The surface covered by this 67-residue minibinder on its target, a minor tail protein, comprised a largely nonpolar helix face, neighboring strands and several glycine-rich loops. All structures and binding effects described here were computed, not measured, and may be mistaken.

Target sequence: MGATSAHQIAICNAIAAAGNTIKPCSGDPGTGTNAANVIASTPASFNTTWPTATDGSGGDAGYAVSQGSAGTLQIPASAVVSHYAIFNGSTYLRGHALDTPITVGGSPVNIDITPKTRYKGGQ

Starting binder sequence: MTLEEFDEAISEKGGVVTIRDKNGNTVTLTLTKDGIASFKETSMFALSALLRILDQDDPNEDFTVID

In silico complex, binder last:
């Protein structure tokens, strides 16, 4: 028996509400207490706003989705941004791969990260 | 624990599920009839591990569902 849309939305909202601070990463931030691979960006992080989750579409079909507000981070030259990490304050919670990693060339660049939380109940 | 096991537990337990890690830390998800879900945890590390299962489908064999 699978979860209903209403249940998936409720759980997705709870996952998103656990933390809203976003930091860029040059690799998988891992499963440890502290996030690995965090890039020293300017600013060091941004706080996203998670909207109430809704049913996803396209590649997110079957999921409840909350797409957080985008934030801008300046990434130092020669870095690769492949992931982002989600924190509650200074406490690392979970990471997420970017759809497409960003390779920064010889000068720092501003990037936008649009974080996403999604949840699909299994059966 | 897998995402599938978590979802089966929610259905079985009527919207209140408690998960324990190998160190005895717990996370309880409560889903109310009003459609509001919340977590209550004894450790942010345990919450983090559960969120990775739920958001990333990243199974964690050290977590089990408890009554």
């Amino acid at each position: 028996m699978g979860a209903t849309s209403a249940h998936q939305i409720a759980i997705c909202n709870a996952i998103a509400a656990a933390g809203n601070t976003i930091k860029p990463c040059s690799g998988d931030p891992g499963t440890g207490t502290n996030a690995a691979n965090v890039i020293a960006s300017t600013p060091a992080s941004f706080n996203t706003t998670w909207p109430t989750a809704t049913d996803g579409s396209g590649g997110d079909a079957g999921y409840a989705v909350s797409q957080g507000s985008a934030g801008t981070l300046q990434i130092p030259a020669s870095a690769v941004v492949s992931h982002y990490a989600i924190f509650n304050g200074s406490t690392y919670l979970r990471g997420h791969a970017l759809d497409t990693p960003i390779t920064v060339g010889g000068s720092p660049v501003n990037i936008d990260i649009t974080p996403k939380t999604r949840y699909k109940g299994g059966q | 624990m897998t995402l599938e096991e978590f979802d089966e537990a929610i259905s079985e337990k009527g919207g209140v599920v408690t998960i324990r890690d190998k160190n005895g830390n717990t996370v309880t998800l409560t889903l109310t009839k009003d459609g509001i879900a919340s977590f209550k945890e004894t450790s942010m590390f345990a919450l983090s591990a559960l969120l990775r299962i739920l958001d990333q489908d990243d199974p964690n064999e050290d977590f089990t569902v408890i009554d």

Each trial altered the binder and was compared with the parent sequence, meaning the best design up to that point.

With serine 11 changed to aspartate, the predicted association with the target improved. Neither side chain, in the binder's first helix, made a lasting target contact, and binder Leu51 lost its packing against target Arg94, so the contacts did not explain the gain. The change entered the parent sequence.

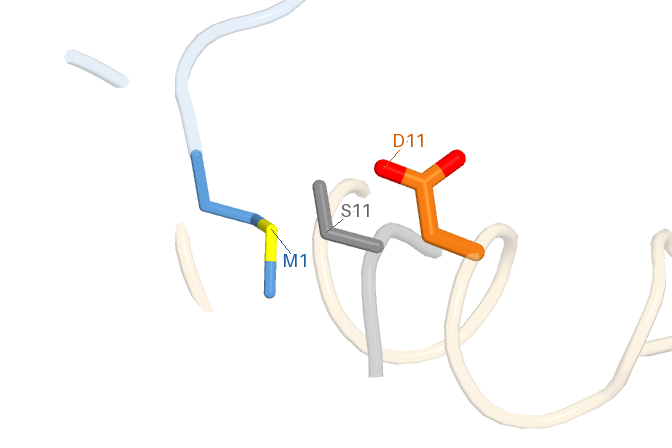
Serine 11 to aspartate, with the old side chain in gray, the new one in orange and target Met1 in blue. The close-ups each come from a single predicted structure, whose polar contacts are dashed; a bond that most other predictions lack is treated as absent in the text.

Taken on its own, alanine 37 to valine was predicted to strongly disfavor binding. The alanine, in the third strand, had rested against target Ala10, whereas the variant could not be placed reliably on the target. A side chain branched so near the backbone probably fitted poorly against the target helix. Alanine was retained.

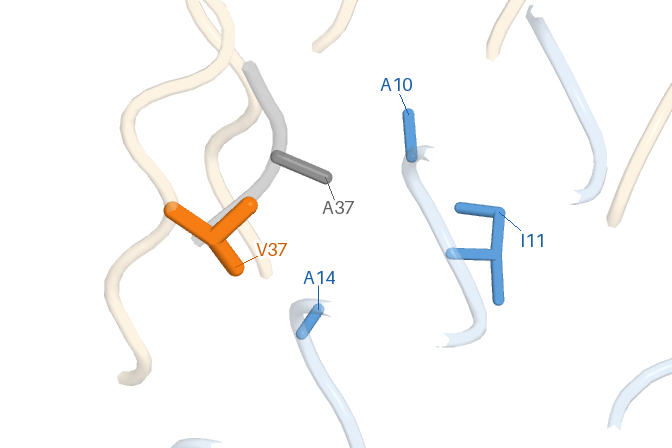
Alanine 37 to valine, with target Ala10, Ile11 and Ala14.

In the phenylalanine 39 to histidine mutant, computed binding was greatly diminished. This third-strand phenylalanine had covered target Ala14 and Ile15, and no dependable complex emerged without it. The smaller, more polar ring presumably suited that hydrophobic patch poorly, and the change was discarded.

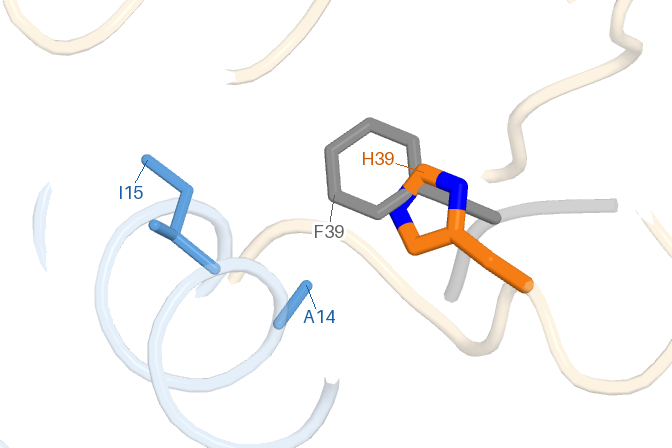
Phenylalanine 39 to histidine, superposed on the parent complex, with target Ala14 and Ile15.

Glutamate 4 to histidine gave a worse predicted binder. This first-helix position exchanged a contact with target Gly122 for one with the terminal Gln123, a shift that offered no clear reason for the decline. The parent sequence stood.

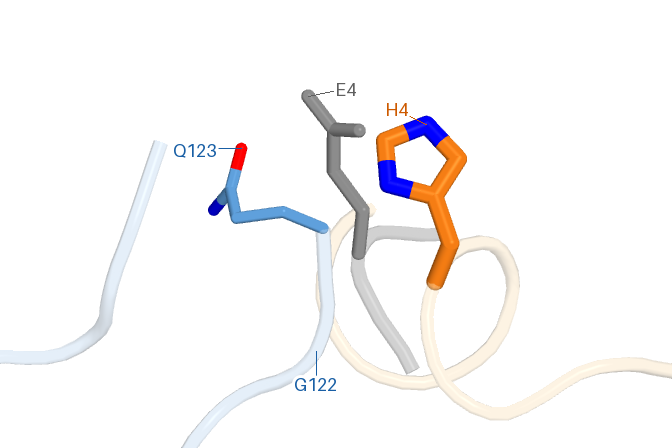
Glutamate 4 to histidine, with target Gly122 and Gln123.

With serine 48 changed to alanine, the modelled association improved. In the second helix, alanine gave up serine's hydrogen bond to the backbone of target Leu93 but still packed against that residue, while binder Arg52 gained a hydrogen bond to the backbone of target Gly32. A methyl group may have suited the leucine better than a hydroxyl did. The change was carried forward.

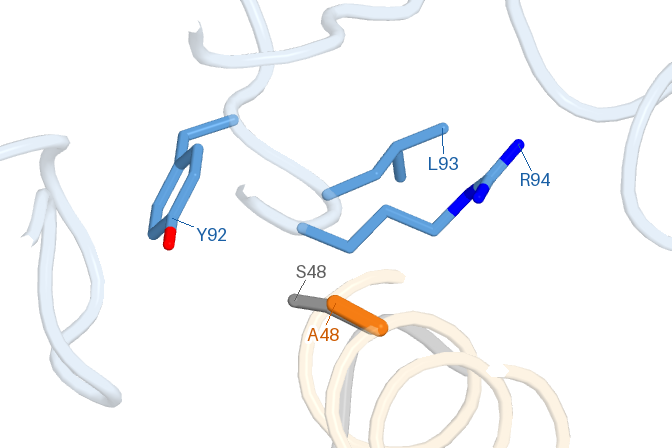
Serine 48 to alanine, with target Tyr92, Leu93 and Arg94.

By itself, alanine 37 to proline appeared to disfavor binding in the model. Proline kept the contact with target Ala10 but traded Ile11 for Asn13 and Ala14, and binder Ile10 and Leu31 made new contacts with the same helix. These additions may not have offset the cost of placing proline, which lacks a backbone amide hydrogen, in a strand. The change was not kept.

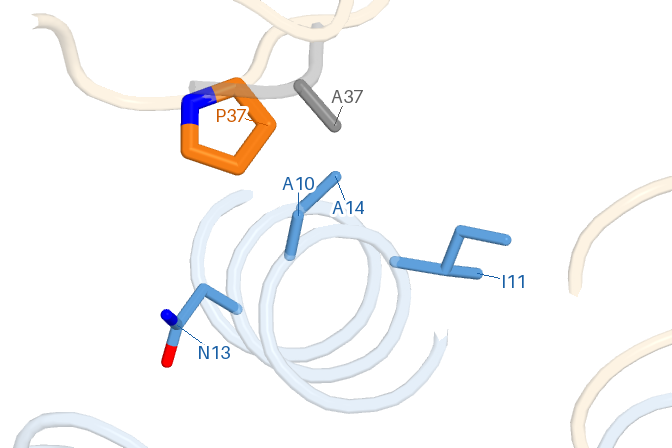
Alanine 37 to proline, with target Ala10, Ile11, Asn13 and Ala14.

In the aspartate 58 to isoleucine mutant, predicted binding was enhanced. The aspartate, in the loop after the second helix, had no stable partner on the target, whereas isoleucine lay against target Thr31. It plausibly extended the nonpolar edge of the interface, and it joined the parent sequence.

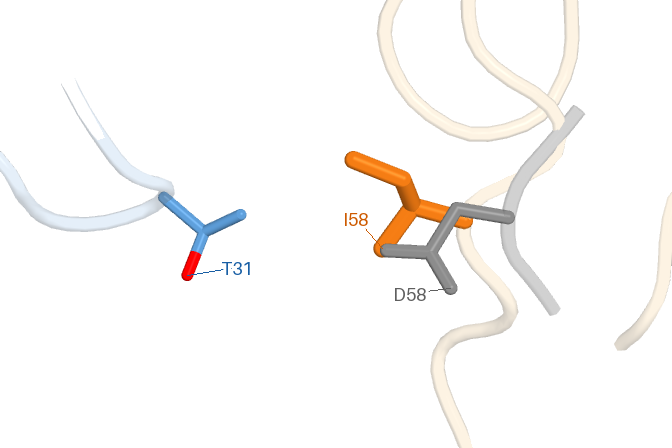
Aspartate 58 to isoleucine, with the previous binder superposed on the new complex, and target Thr31.

Alanine 37 to glycine gave a much worse binder by prediction. Packing against target Ala10 and Ile11 gave way to glancing contact with Ala10 and Ala14. Together with the valine and proline results, this suggested a space closely matched to one methyl group, although glycine may also have loosened the strand. Alanine stayed.

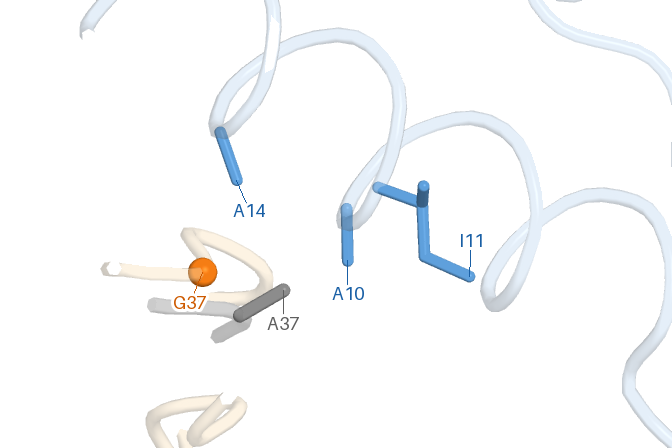
Alanine 37 to glycine, with target Ala10, Ile11 and Ala14.

With glycine 35 changed to tryptophan and phenylalanine 45 to tyrosine, the computed association deteriorated sharply. Binder Gly35, in the third strand, had grazed target Ala10, and Phe45, in the second helix, had rested on target Thr33 and Thr91. The variant had no well-defined placement. Either the bulky indole or the added hydroxyl could have been responsible, and both were dropped.

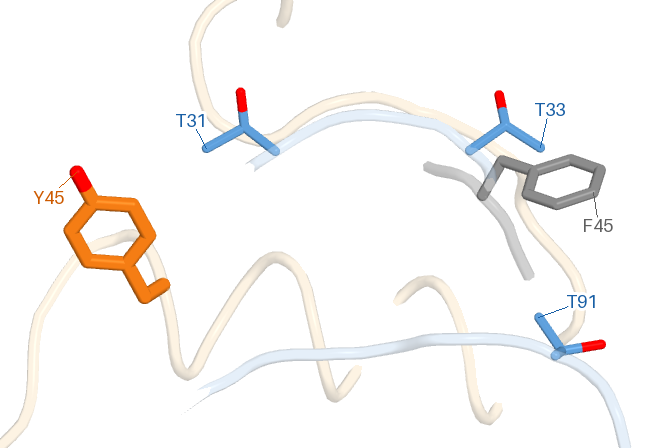
Phenylalanine 45 to tyrosine, superposed on the parent complex, with target Thr31, Thr33 and Thr91.

Taken together, glutamate 4 to arginine and isoleucine 10 to leucine were predicted to favor binding. Arginine packed against target Gln123, which glutamate had only brushed in this parent, and leucine reached lightly to target Ile11, where isoleucine had made no consistent contact. The first helix may thus have engaged the target more fully, but neither change could be credited alone. Both were adopted.

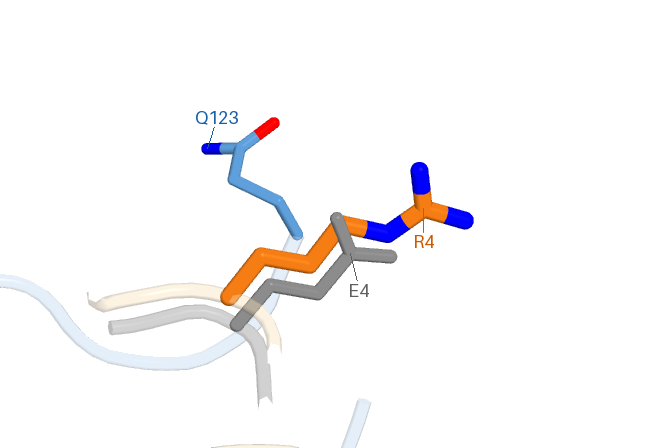
Glutamate 4 to arginine, with target Gln123.

In the double mutant, glutamine 56 to asparagine and isoleucine 58 to glutamate, modelled binding was diminished. At the end of the second helix, Asn56 replaced faint contacts with a hydrogen bond to the backbone of target Gly95. However, Glu58 scarcely reached target Thr31, and binder Arg4 left target Gln123. Lost packing may have outweighed the contacts gained here and elsewhere, though the two changes were not separated. Neither was kept.

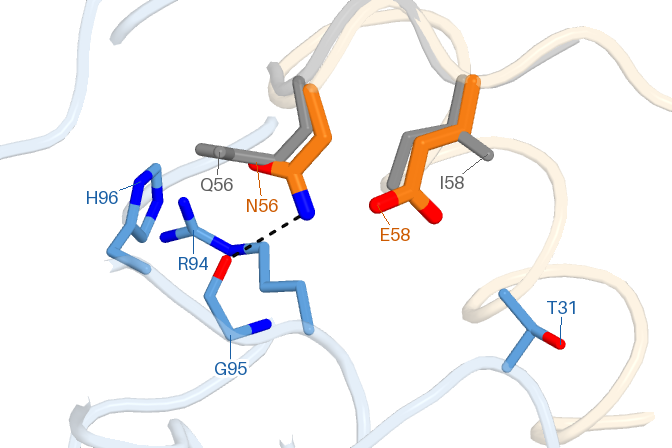
Glutamine 56 to asparagine and isoleucine 58 to glutamate, with target Thr31, Arg94, Gly95 and His96.

Arginine 52 to glutamine made for a poorer predicted binder. From the second helix, arginine had hydrogen-bonded to the backbone of target Thr31, Gly32 and Leu93 while lying against Thr31, Tyr92 and Arg94. Glutamine preserved the Leu93 bond but lost the loop bonds and the Tyr92 contact, probably because it was too short to bond to both loop and strand. Arginine remained.

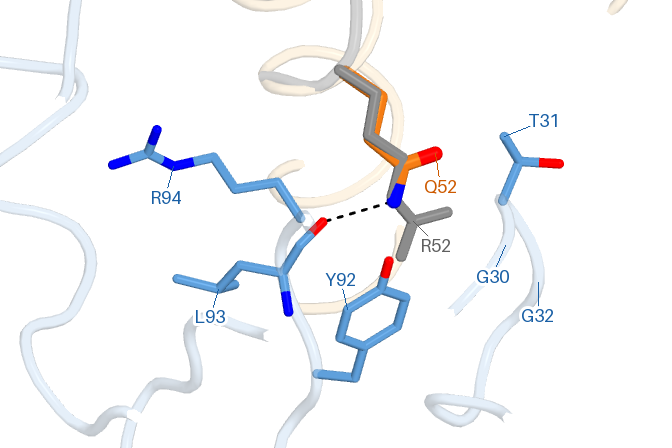
Arginine 52 to glutamine, with target Gly30 to Gly32 and Tyr92 to Arg94.

With arginine 52 changed to lysine, the predicted association deteriorated. Lysine retained the charge, the packing and the bond to target Leu93, yet made no hydrogen bonds to target Thr31 or Gly32. This pointed to a need for the multiple donors of the guanidinium group, beyond positive charge alone. The parent sequence was unchanged.

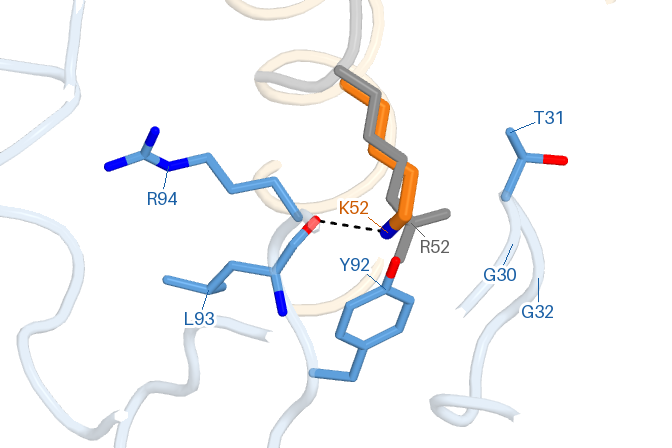
Arginine 52 to lysine, with target Gly30 to Gly32 and Tyr92 to Arg94.

Taken as a pair, isoleucine 36 to lysine and aspartate 67 to asparagine appeared to favor binding in the model. Position 36, in the third strand, only skimmed target Ala10 before and after, and the terminal position 67 had no persistent contact in either form. Binder Gln56 gained packing against target Gly95, but the changed residues' own contacts left the result unexplained. Both changes were carried forward.

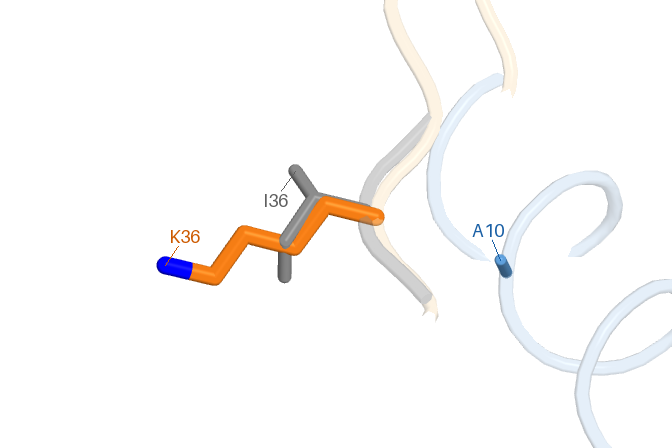
Isoleucine 36 to lysine, with target Ala10.

In the leucine 54 to aspartate mutant, computed binding was severely diminished. This second-helix leucine had nestled against target Ile15 and Tyr119, and aspartate engaged neither. Contacts along the first helix also rearranged, with binder Asp7 losing target Gly121 and Gly122. A carboxylate was probably costly to bury in this hydrophobic site, and leucine was retained.

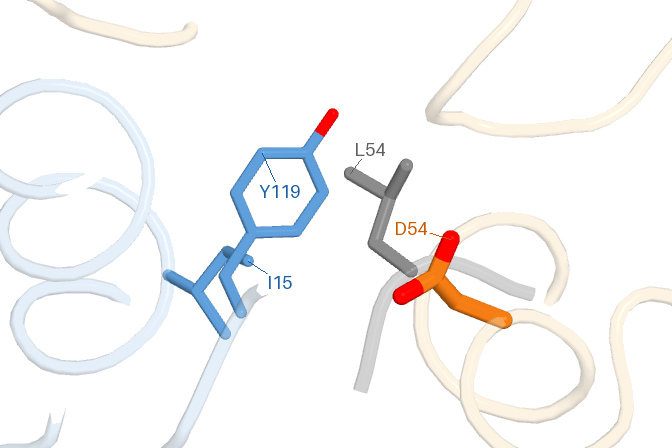
Leucine 54 to aspartate, with target Ile15 and Tyr119.

Leucine 47 to valine yielded a worse binder by prediction. Both residues made only marginal contact with target Ala18, but binder Met44, Asp55 and Gln56 lost contacts with target Thr91, Arg118 and Gly95, respectively. Valine, which favors helices less than leucine does, may have unsettled the second helix that carried all these binder residues. The change was set aside.

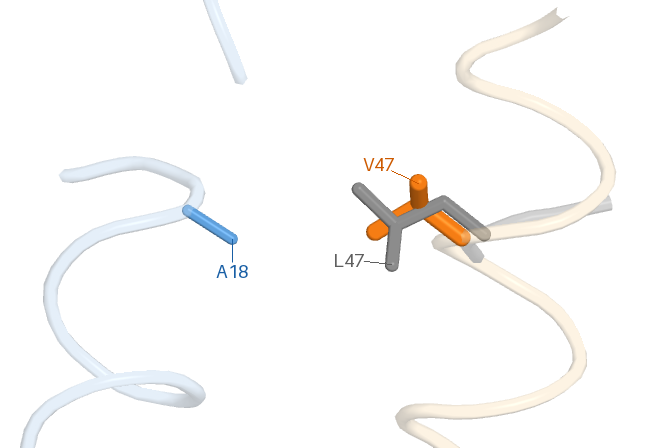
Leucine 47 to valine, with target Ala18.

With arginine 52 changed to leucine, the modelled association weakened. Leucine still lay against target Thr31 and Arg94 but lost Tyr92 and all of arginine's hydrogen bonds to the target backbone. As with glutamine and lysine, the remaining contacts apparently could not replace the bridge from loop to strand. The change was not adopted.

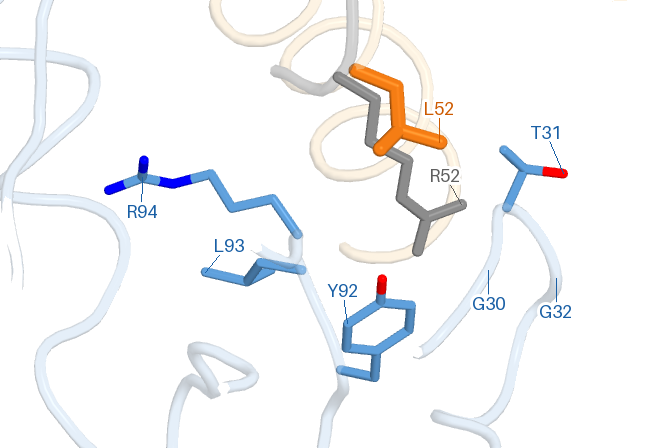
Arginine 52 to leucine, with target Gly30 to Gly32 and Tyr92 to Arg94.

The best design overall differed from the start by Arg4, Leu10, Asp11, Lys36, Ala48, Ile58 and Asn67. It ranked far above the start in predicted binding, and its interface was modelled with confidence. In this complex, binder Asp11 formed a hydrogen bond to the backbone of target Gly2.

Final binder sequence: MTLREFDEALDEKGGVVTIRDKNGNTVTLTLTKDGKASFKETSMFALAALLRILDQDIPNEDFTVIN

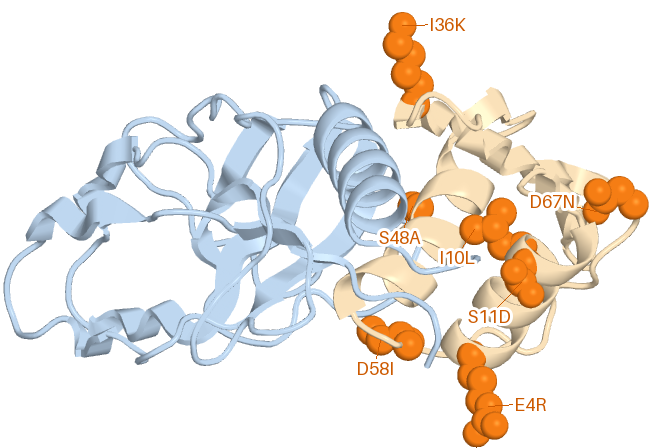
The final complex, with the target in pale blue, the binder in pale orange and side chains differing from the start as orange spheres.

Overall, the predictions favored a binder that met the target's helix face and Tyr119 with closely fitted nonpolar side chains: alanine at 37, phenylalanine at 39 and leucine at 54. Along the target's strand and Thr31 loop, they favored alanine at 48 against Leu93, arginine at 52 to bridge backbone groups, and hydrophobic isoleucine at 58, with leucine at 47 probably supporting the binder helix. Binder Asp55 formed a salt bridge with target Arg94 but was never varied, and Arg4 with Leu10, like Lys36 with Asn67, was supported only as a pair. The predictions most strongly disfavored histidine or aspartate on the hydrophobic patch around target Ile15, valine or glycine at binder position 37, and tryptophan 35 combined with tyrosine 45. They also counted against histidine at 4, proline at 37, valine at 47, asparagine 56 combined with glutamate 58, and every replacement tried for Arg52.